Target, a PilZ domain-containing protein from Paenibacillus: MSVNNKRSFFRVEFQHPLCAELKIIDYEVIDPESKIVKAALVNLSAGGARFYTASPLPEEDHLLVELKFTAMGKEYKPVGTIARSILPEEGHYEYSAQFSLDETDTAALTGMLNQMSVKLRKTPVLTGCSFCTDEDLIGFKPL

Starting nanobody: DVQLQASGGGSVQAGGSLRLSCVASQNLDLFEVLGWYRQVPGSQRERVALIYEGVKSYAGSVEGRFTISRDNAKNSIYLQMNNLKPEDSAVYYCRAEGSNAYWGQGTQVTVSS

Here is the predicted structure of the unmutated complex.
Amino acid sequence: MSVNNKRSFFRVEFQHPLCAELKIIDYEVIDPESKIVKAALVNLSAGGARFYTASPLPEEDHLLVELKFTAMGKEYKPVGTIARSILPEEGHYEYSAQFSLDETDTAALTGMLNQMSVKLRKTPVLTGCSFCTDEDLIGFKPL
Amino acid sequence: DVQLQASGGGSVQAGGSLRLSCVASQNLDLFEVLGWYRQVPGSQRERVALIYEGVKSYAGSVEGRFTISRDNAKNSIYLQMNNLKPEDSAVYYCRAEGSNAYWGQGTQVTVSS
């Protein structure tokens, strides 16, 4: 097993989830209103993210997705594929996405995450970031 | 209206290769998602490969054997299929989606043992 760029991505764990819009890039049989789903990011790196949703994603191999979020006043839209489905816990559907970023976007996201992690030591939420609101979090809980 | 013309299908023995082509009547930059699907009679169409924002995604059953690509100058989408297996036998359809979605007419691929 060789170690290379794949393992070196700096990763931020969120105490308060960062909310993202997850766009499913697939077409044939998916209901249009099901193509955009809210996701709560629990961790993030230039290589991927772990997140949960209120509803299950389609069970397709390497489902192509775009995650859109705001961090430090800037919008990010990494594209990637669902790498893992994690068994649901307490009404949440948990997933890992693996991003496909070029070198420029990788450096930009990594640099932002480094700055963000320093600031997050002082406060669990930051202005200019799309941290989930209380209303967002209610939307993830089934009744 | 947009038309997609698929070609390149045929019969080949297992382990062989084929290259499918799909020519669009419009510039490919009009579309957000480009892809190939396949269908065996009596089954639903299944995703084979997609391109979105320069990112390619493949069904697990074809990963490492198939490659999707595009050539904007020729308004063409390609599927290079290597190490073909009998279970790859199907009608292959190209698809282009922008504000509307368009399908090619299909091209038959038959892989014999």

The target site comprised the loop residues Ile25 and Asp26, the helical Glu28 to Ile30, the Glu60 to Leu63 loop, and nearby residues including Leu64, Glu66, Lys77 and Val79. All structures and binding effects described here were computed, not measured. Every edit was to the nanobody, which is numbered sequentially rather than by an antibody scheme.

Round 1 combined E32Y and S57K. Glu32 in CDR1 had formed a salt bridge with target Lys23, while Ser57 in CDR2 had hydrogen-bonded to the target's His62 backbone and rested against its Leu64. The pair was likely a large setback. No reliable pose emerged; lysine may have been too long for the serine's place, though the tyrosine could also have contributed.

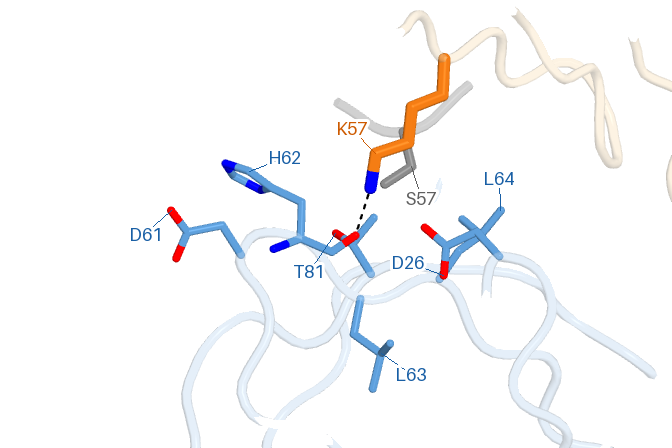
S57K near target Asp26, His62 and Leu64, with the old side chain gray, the new one orange and target residues blue. In every panel, a dashed line is a polar contact in that particular model; the discussion ignores those that don't recur across predictions.

Round 2 paired Y52F with S57W. Tyr52 in CDR2 had lain against target Ile25, Glu66 and Val79 and hydrogen-bonded to Glu66, while Ser57 held the His62 backbone. The predicted interface became far weaker. The complex could not be placed confidently, perhaps because phenylalanine lacks the bonding hydroxyl or tryptophan was too bulky.

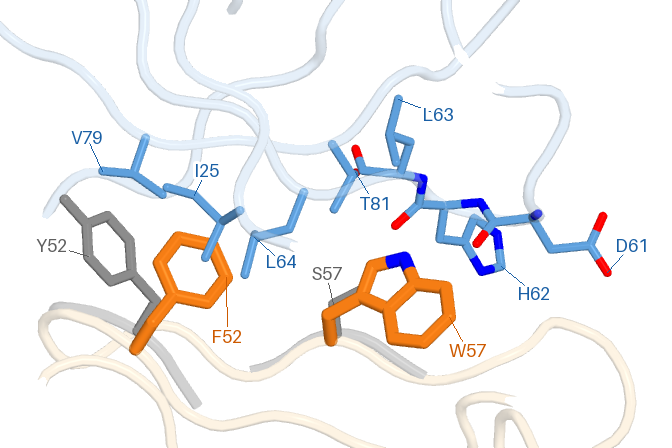
Y52F and S57W, overlaid on the earlier pose, near target Ile25, His62, Leu64 and Val79.

Round 3 made E53K in CDR2, where glutamate had only grazed target Val79. Predicted binding improved, and the variant became the current lead. Lys53 formed a salt bridge with target Glu66 and contacted Val79. Facing an acid with a positive charge apparently outweighed the proximity of target Lys77. Elsewhere, Tyr52 reached target Leu64, and Glu97 lost its salt bridge to target Lys35.

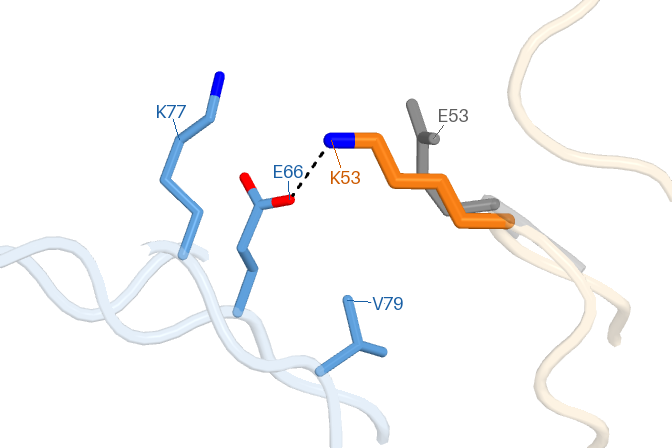
E53K beside target Glu66, Lys77 and Val79.

Round 4 combined A59H and A101H. Ala59 in CDR2 had brushed target Asp61, and Ala101 in CDR3 had no stable partner. The computed outcome was a loss. The histidines only skimmed target Asp61 and Tyr27, respectively, and Tyr52 left target Leu64. These small changes did not clearly explain the result.

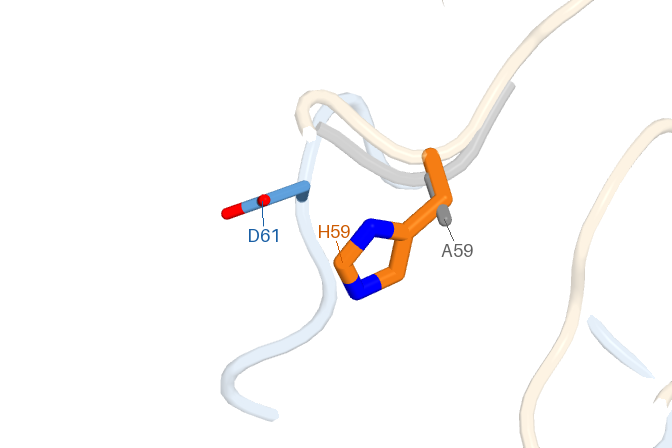
A59H beside target Asp61.

Round 5 made K53L and Y58R in CDR2. Lys53 had paired with target Glu66, and Tyr58 had lightly touched target Asp61 and His62. The variant was expected to bind far worse. Leu53 scarcely reached Glu66, Arg58 remained marginal, and framework Tyr37 picked up target Glu28. Losing the salt bridge plausibly mattered, but the arginine's share was unknown.

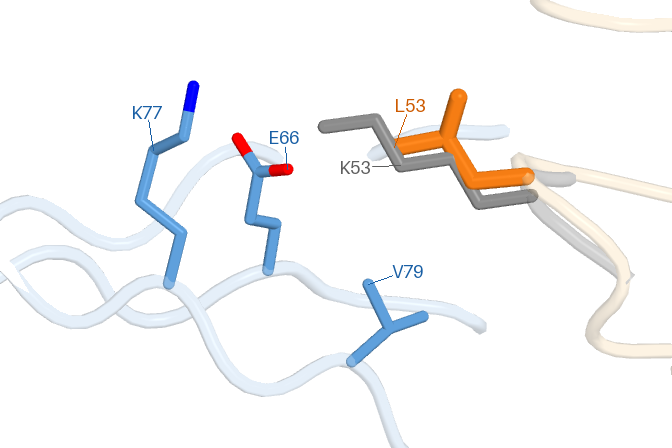
K53L beside target Glu66, Lys77 and Val79.

Round 6 combined Y52W and S57K. Tyr52 had contacted target Ile25, Leu64, Glu66 and Val79, and Ser57 had bonded to the target's His62 backbone. The edits sharply weakened predicted binding. No dependable pose remained, possibly because the larger side chains crowded a close fit.

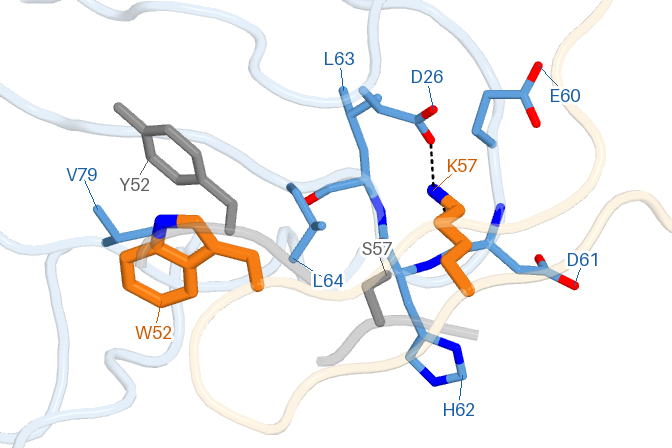
Y52W and S57K near target Asp26, His62, Leu64 and Val79.

Round 7 paired E32N with S57T, replacing the partners of target Lys23 and His62, respectively. This was likely a wash, and the current lead stayed. Asn32 made no lasting contact, but Thr57 kept both the backbone hydrogen bond and the Leu64 contact, presumably because it too is small and carries a hydroxyl. Arg95 gained target Val29, and Tyr52 lost Leu64. The Lys23 salt bridge appeared dispensable.

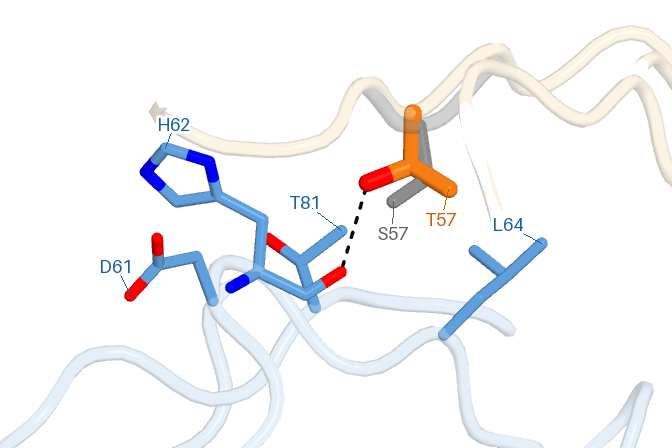
S57T near target Asp61, His62, Leu64 and Thr81.

Round 8 made Y52K and R95N. Tyr52 had bonded to target Glu66 amid hydrophobic neighbors, while Arg95 in CDR3 had no steady partner in the current lead. The modelled interface became much weaker. The pose was unresolved. Lysine could in principle pair with Glu66, but may have been a poor substitute for a ring against Ile25 and Val79; R95N was not tested separately.

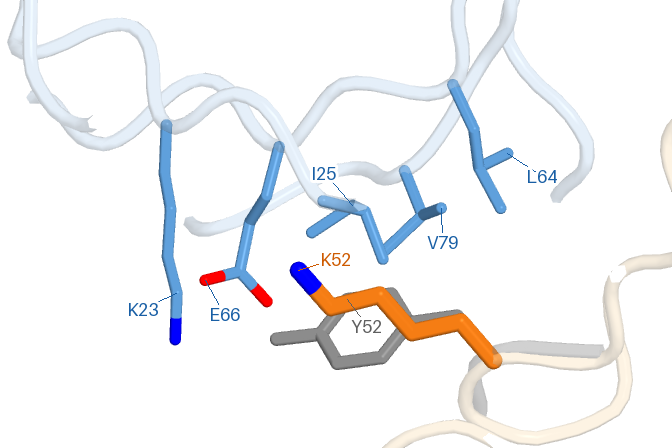
Y52K, overlaid on the earlier pose, near target Ile25, Leu64, Glu66 and Val79.

Round 9 combined R95E and E97V, at CDR3 positions that lacked stable target contacts. Computed binding deteriorated. Glu95 lay against target Tyr27 and Tyr37 bonded to that residue's backbone, while Val97 found no partner. A new acid near target Asp26 and Glu28 may have been unfavorable.

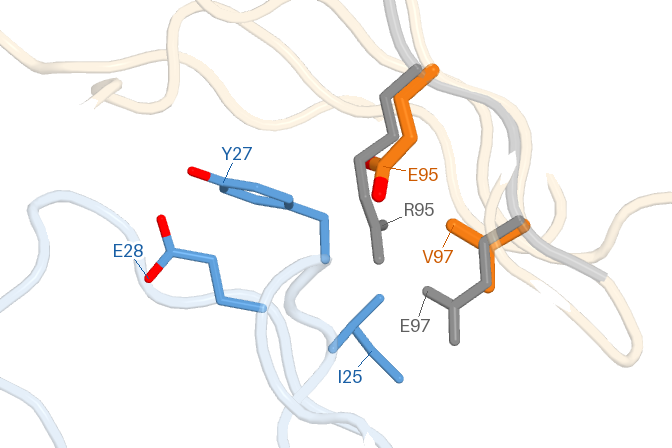
R95E and E97V near target Ile25, Tyr27 and Glu28.

Round 10 replaced the same unengaged residues through R95F and E97T. The predicted outcome was essentially no change, and neither edit was kept. Both new side chains rested on target Tyr27, while Tyr52 lost target Leu64. Neutral contacts here seemed tolerated but unrewarded.

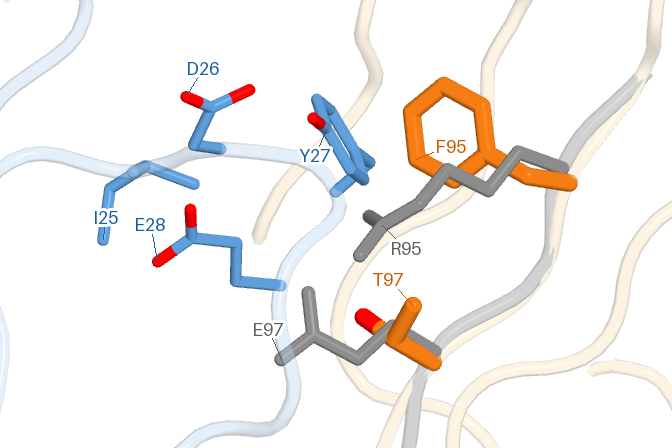
R95F and E97T near target Ile25, Asp26, Tyr27 and Glu28.

Round 11 made E32D and E97K. Glu32 had paired with target Lys23, and Glu97 had no steady contact. The variant was predicted to bind better and became the current lead, retaining E53K. Asp32 had no stable partner, while Lys97 formed a salt bridge with target Glu28. Val33, Tyr37 and Arg95 gained contacts with target Asp26, while Val33 lost Ile25, Arg47 lost its salt bridge to Glu60, and Tyr52 lost Leu64. A better charge match to the acidic patch was a plausible cause, though neither edit was isolated.

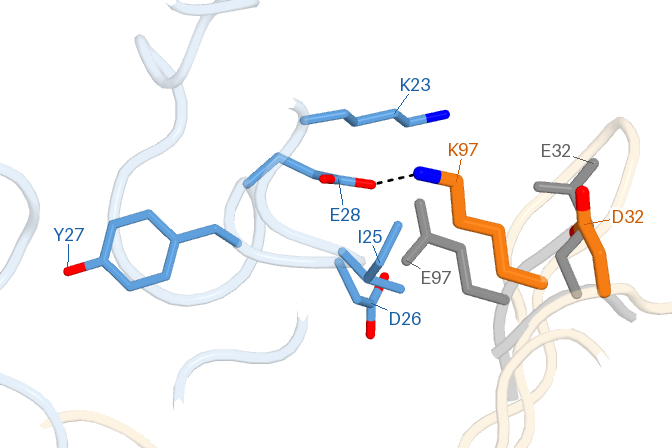
E32D and E97K near target Lys23, Asp26 and Glu28.

Round 12 made L50P in CDR2, where leucine had sat against target Leu64. The edit weakened predicted binding. Proline kept that contact, but Val33 and Arg95 lost target Asp26, and Tyr37 traded its hydrogen bond to the Asp26 backbone for simple packing. Arg47 and Gly60 regained target Glu60 and Asp61, respectively. Proline's rigid backbone may have shifted the fit.

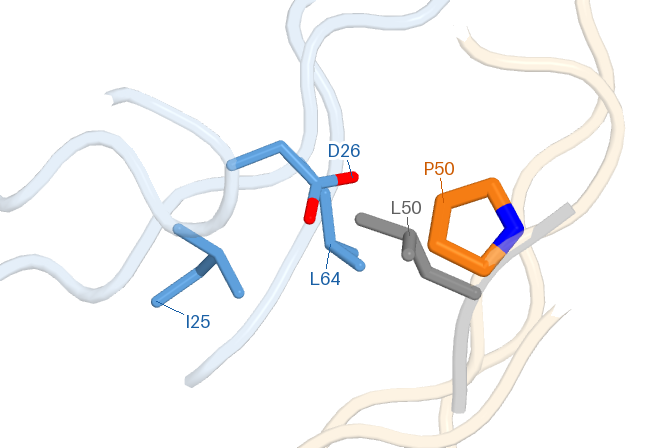
L50P near target Ile25, Asp26 and Leu64.

Round 13 made A59T, at an alanine that now just grazed target His62. It was likely neutral and was not carried forward. Thr59 made no persistent contact, suggesting a peripheral position.

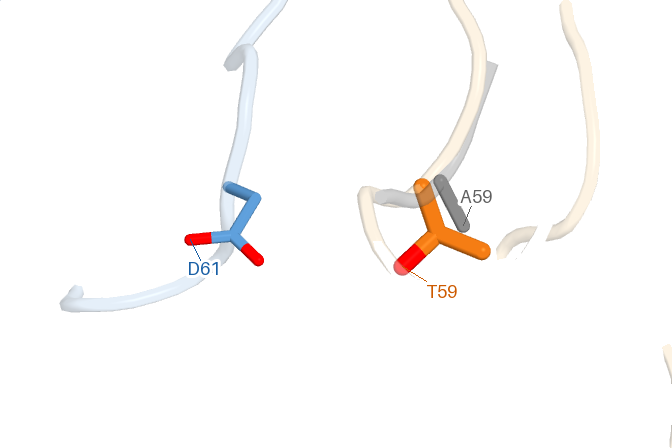
A59T beside target Asp61.

Round 14 made K97R, replacing the lysine paired with target Glu28. The modelled interface became neither stronger nor weaker, so lysine stayed. Arg97 formed salt bridges with target Asp26 and Glu28, but approached the target's positive Lys23, and Arg95 lost its own bridge to Glu28. The gains and costs may have cancelled.

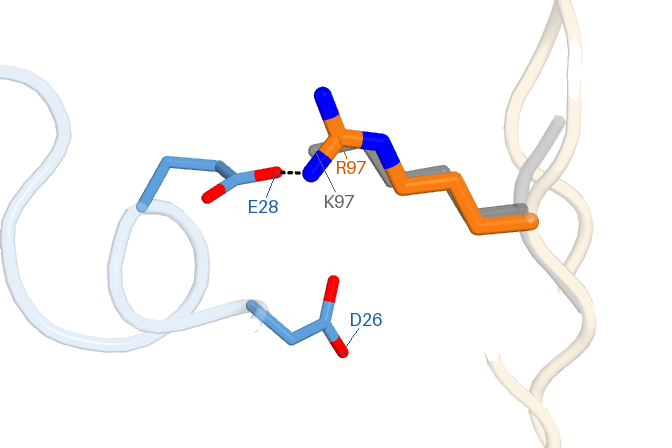
K97R beside target Asp26 and Glu28.

Round 15 combined L50E and V55A in CDR2. Leu50 had contacted target Leu64, and Val55 had covered target Val79 and Ser100. Predicted binding fell steeply. Glu50 only brushed Asp26 and Leu64, and Ala55 kept only Val79. Tyr52 regained Leu64, but Tyr37 lost target Val29 and the Asp26 backbone, and Glu63 no longer packed against target His62. Reduced hydrophobic coverage and an acid near Asp26 could both have hurt.

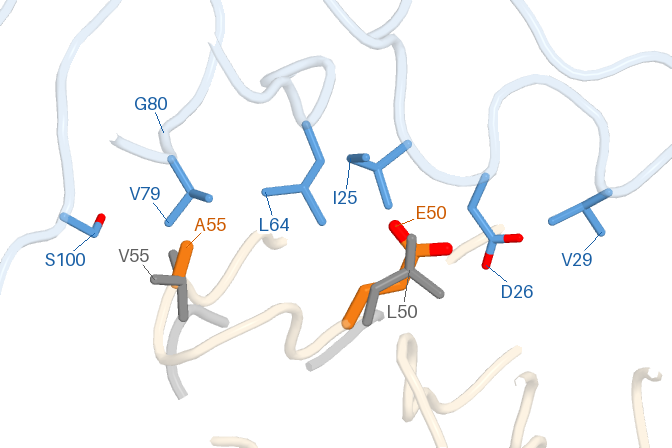
L50E and V55A near target Asp26, Leu64, Val79 and Ser100.

Round 16 paired Y52T with S57Q, replacing the hydrogen-bond partners of target Glu66 and the His62 backbone. The computed outcome was a large loss. No trustworthy pose was found. Threonine may have been too short to replace the ring, or glutamine too long for the serine's place.

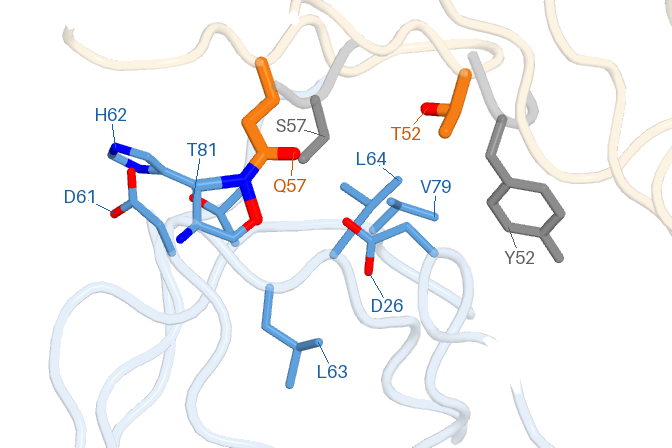
Y52T and S57Q near target Asp26, His62, Leu64 and Val79.

The best design came from round 11 and carried E32D, E53K and E97K. It had a confidently modelled interface and was predicted to bind far better than the start.

Final nanobody: DVQLQASGGGSVQAGGSLRLSCVASQNLDLFDVLGWYRQVPGSQRERVALIYKGVKSYAGSVEGRFTISRDNAKNSIYLQMNNLKPEDSAVYYCRAKGSNAYWGQGTQVTVSS

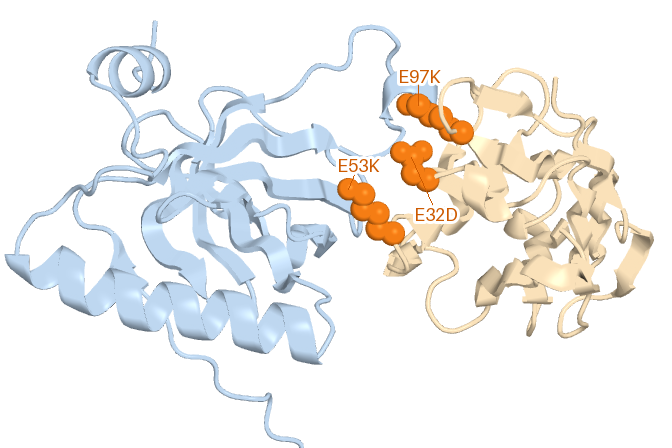
The final complex, with the target pale blue, the nanobody pale orange and side chains that differ from the start as orange spheres.

Overall, the predictions favored positive charge facing the target's acids: Lys53 at Glu66, lysine or arginine at position 97 near Glu28, and Arg95 by Asp26 and Glu28. Only E53K showed a benefit on its own. They also favored keeping Tyr52 against target Ile25, Glu66 and Val79, a small hydroxyl side chain at position 57 for the target's His62 backbone, and hydrophobic Leu50 and Val55 against target Leu64 and Val79. Framework Tyr37 and Arg47, never edited, supplied further hydrogen bonds to target Asp26 and Asp61.

The changes to avoid were proline at position 50 and, on the evidence of paired edits only, replacing Tyr52, putting long or bulky residues at 57, or adding acids at 50 or 95. Nanobody positions 32 and 59 made no steady contact in the final model and tolerated modest changes.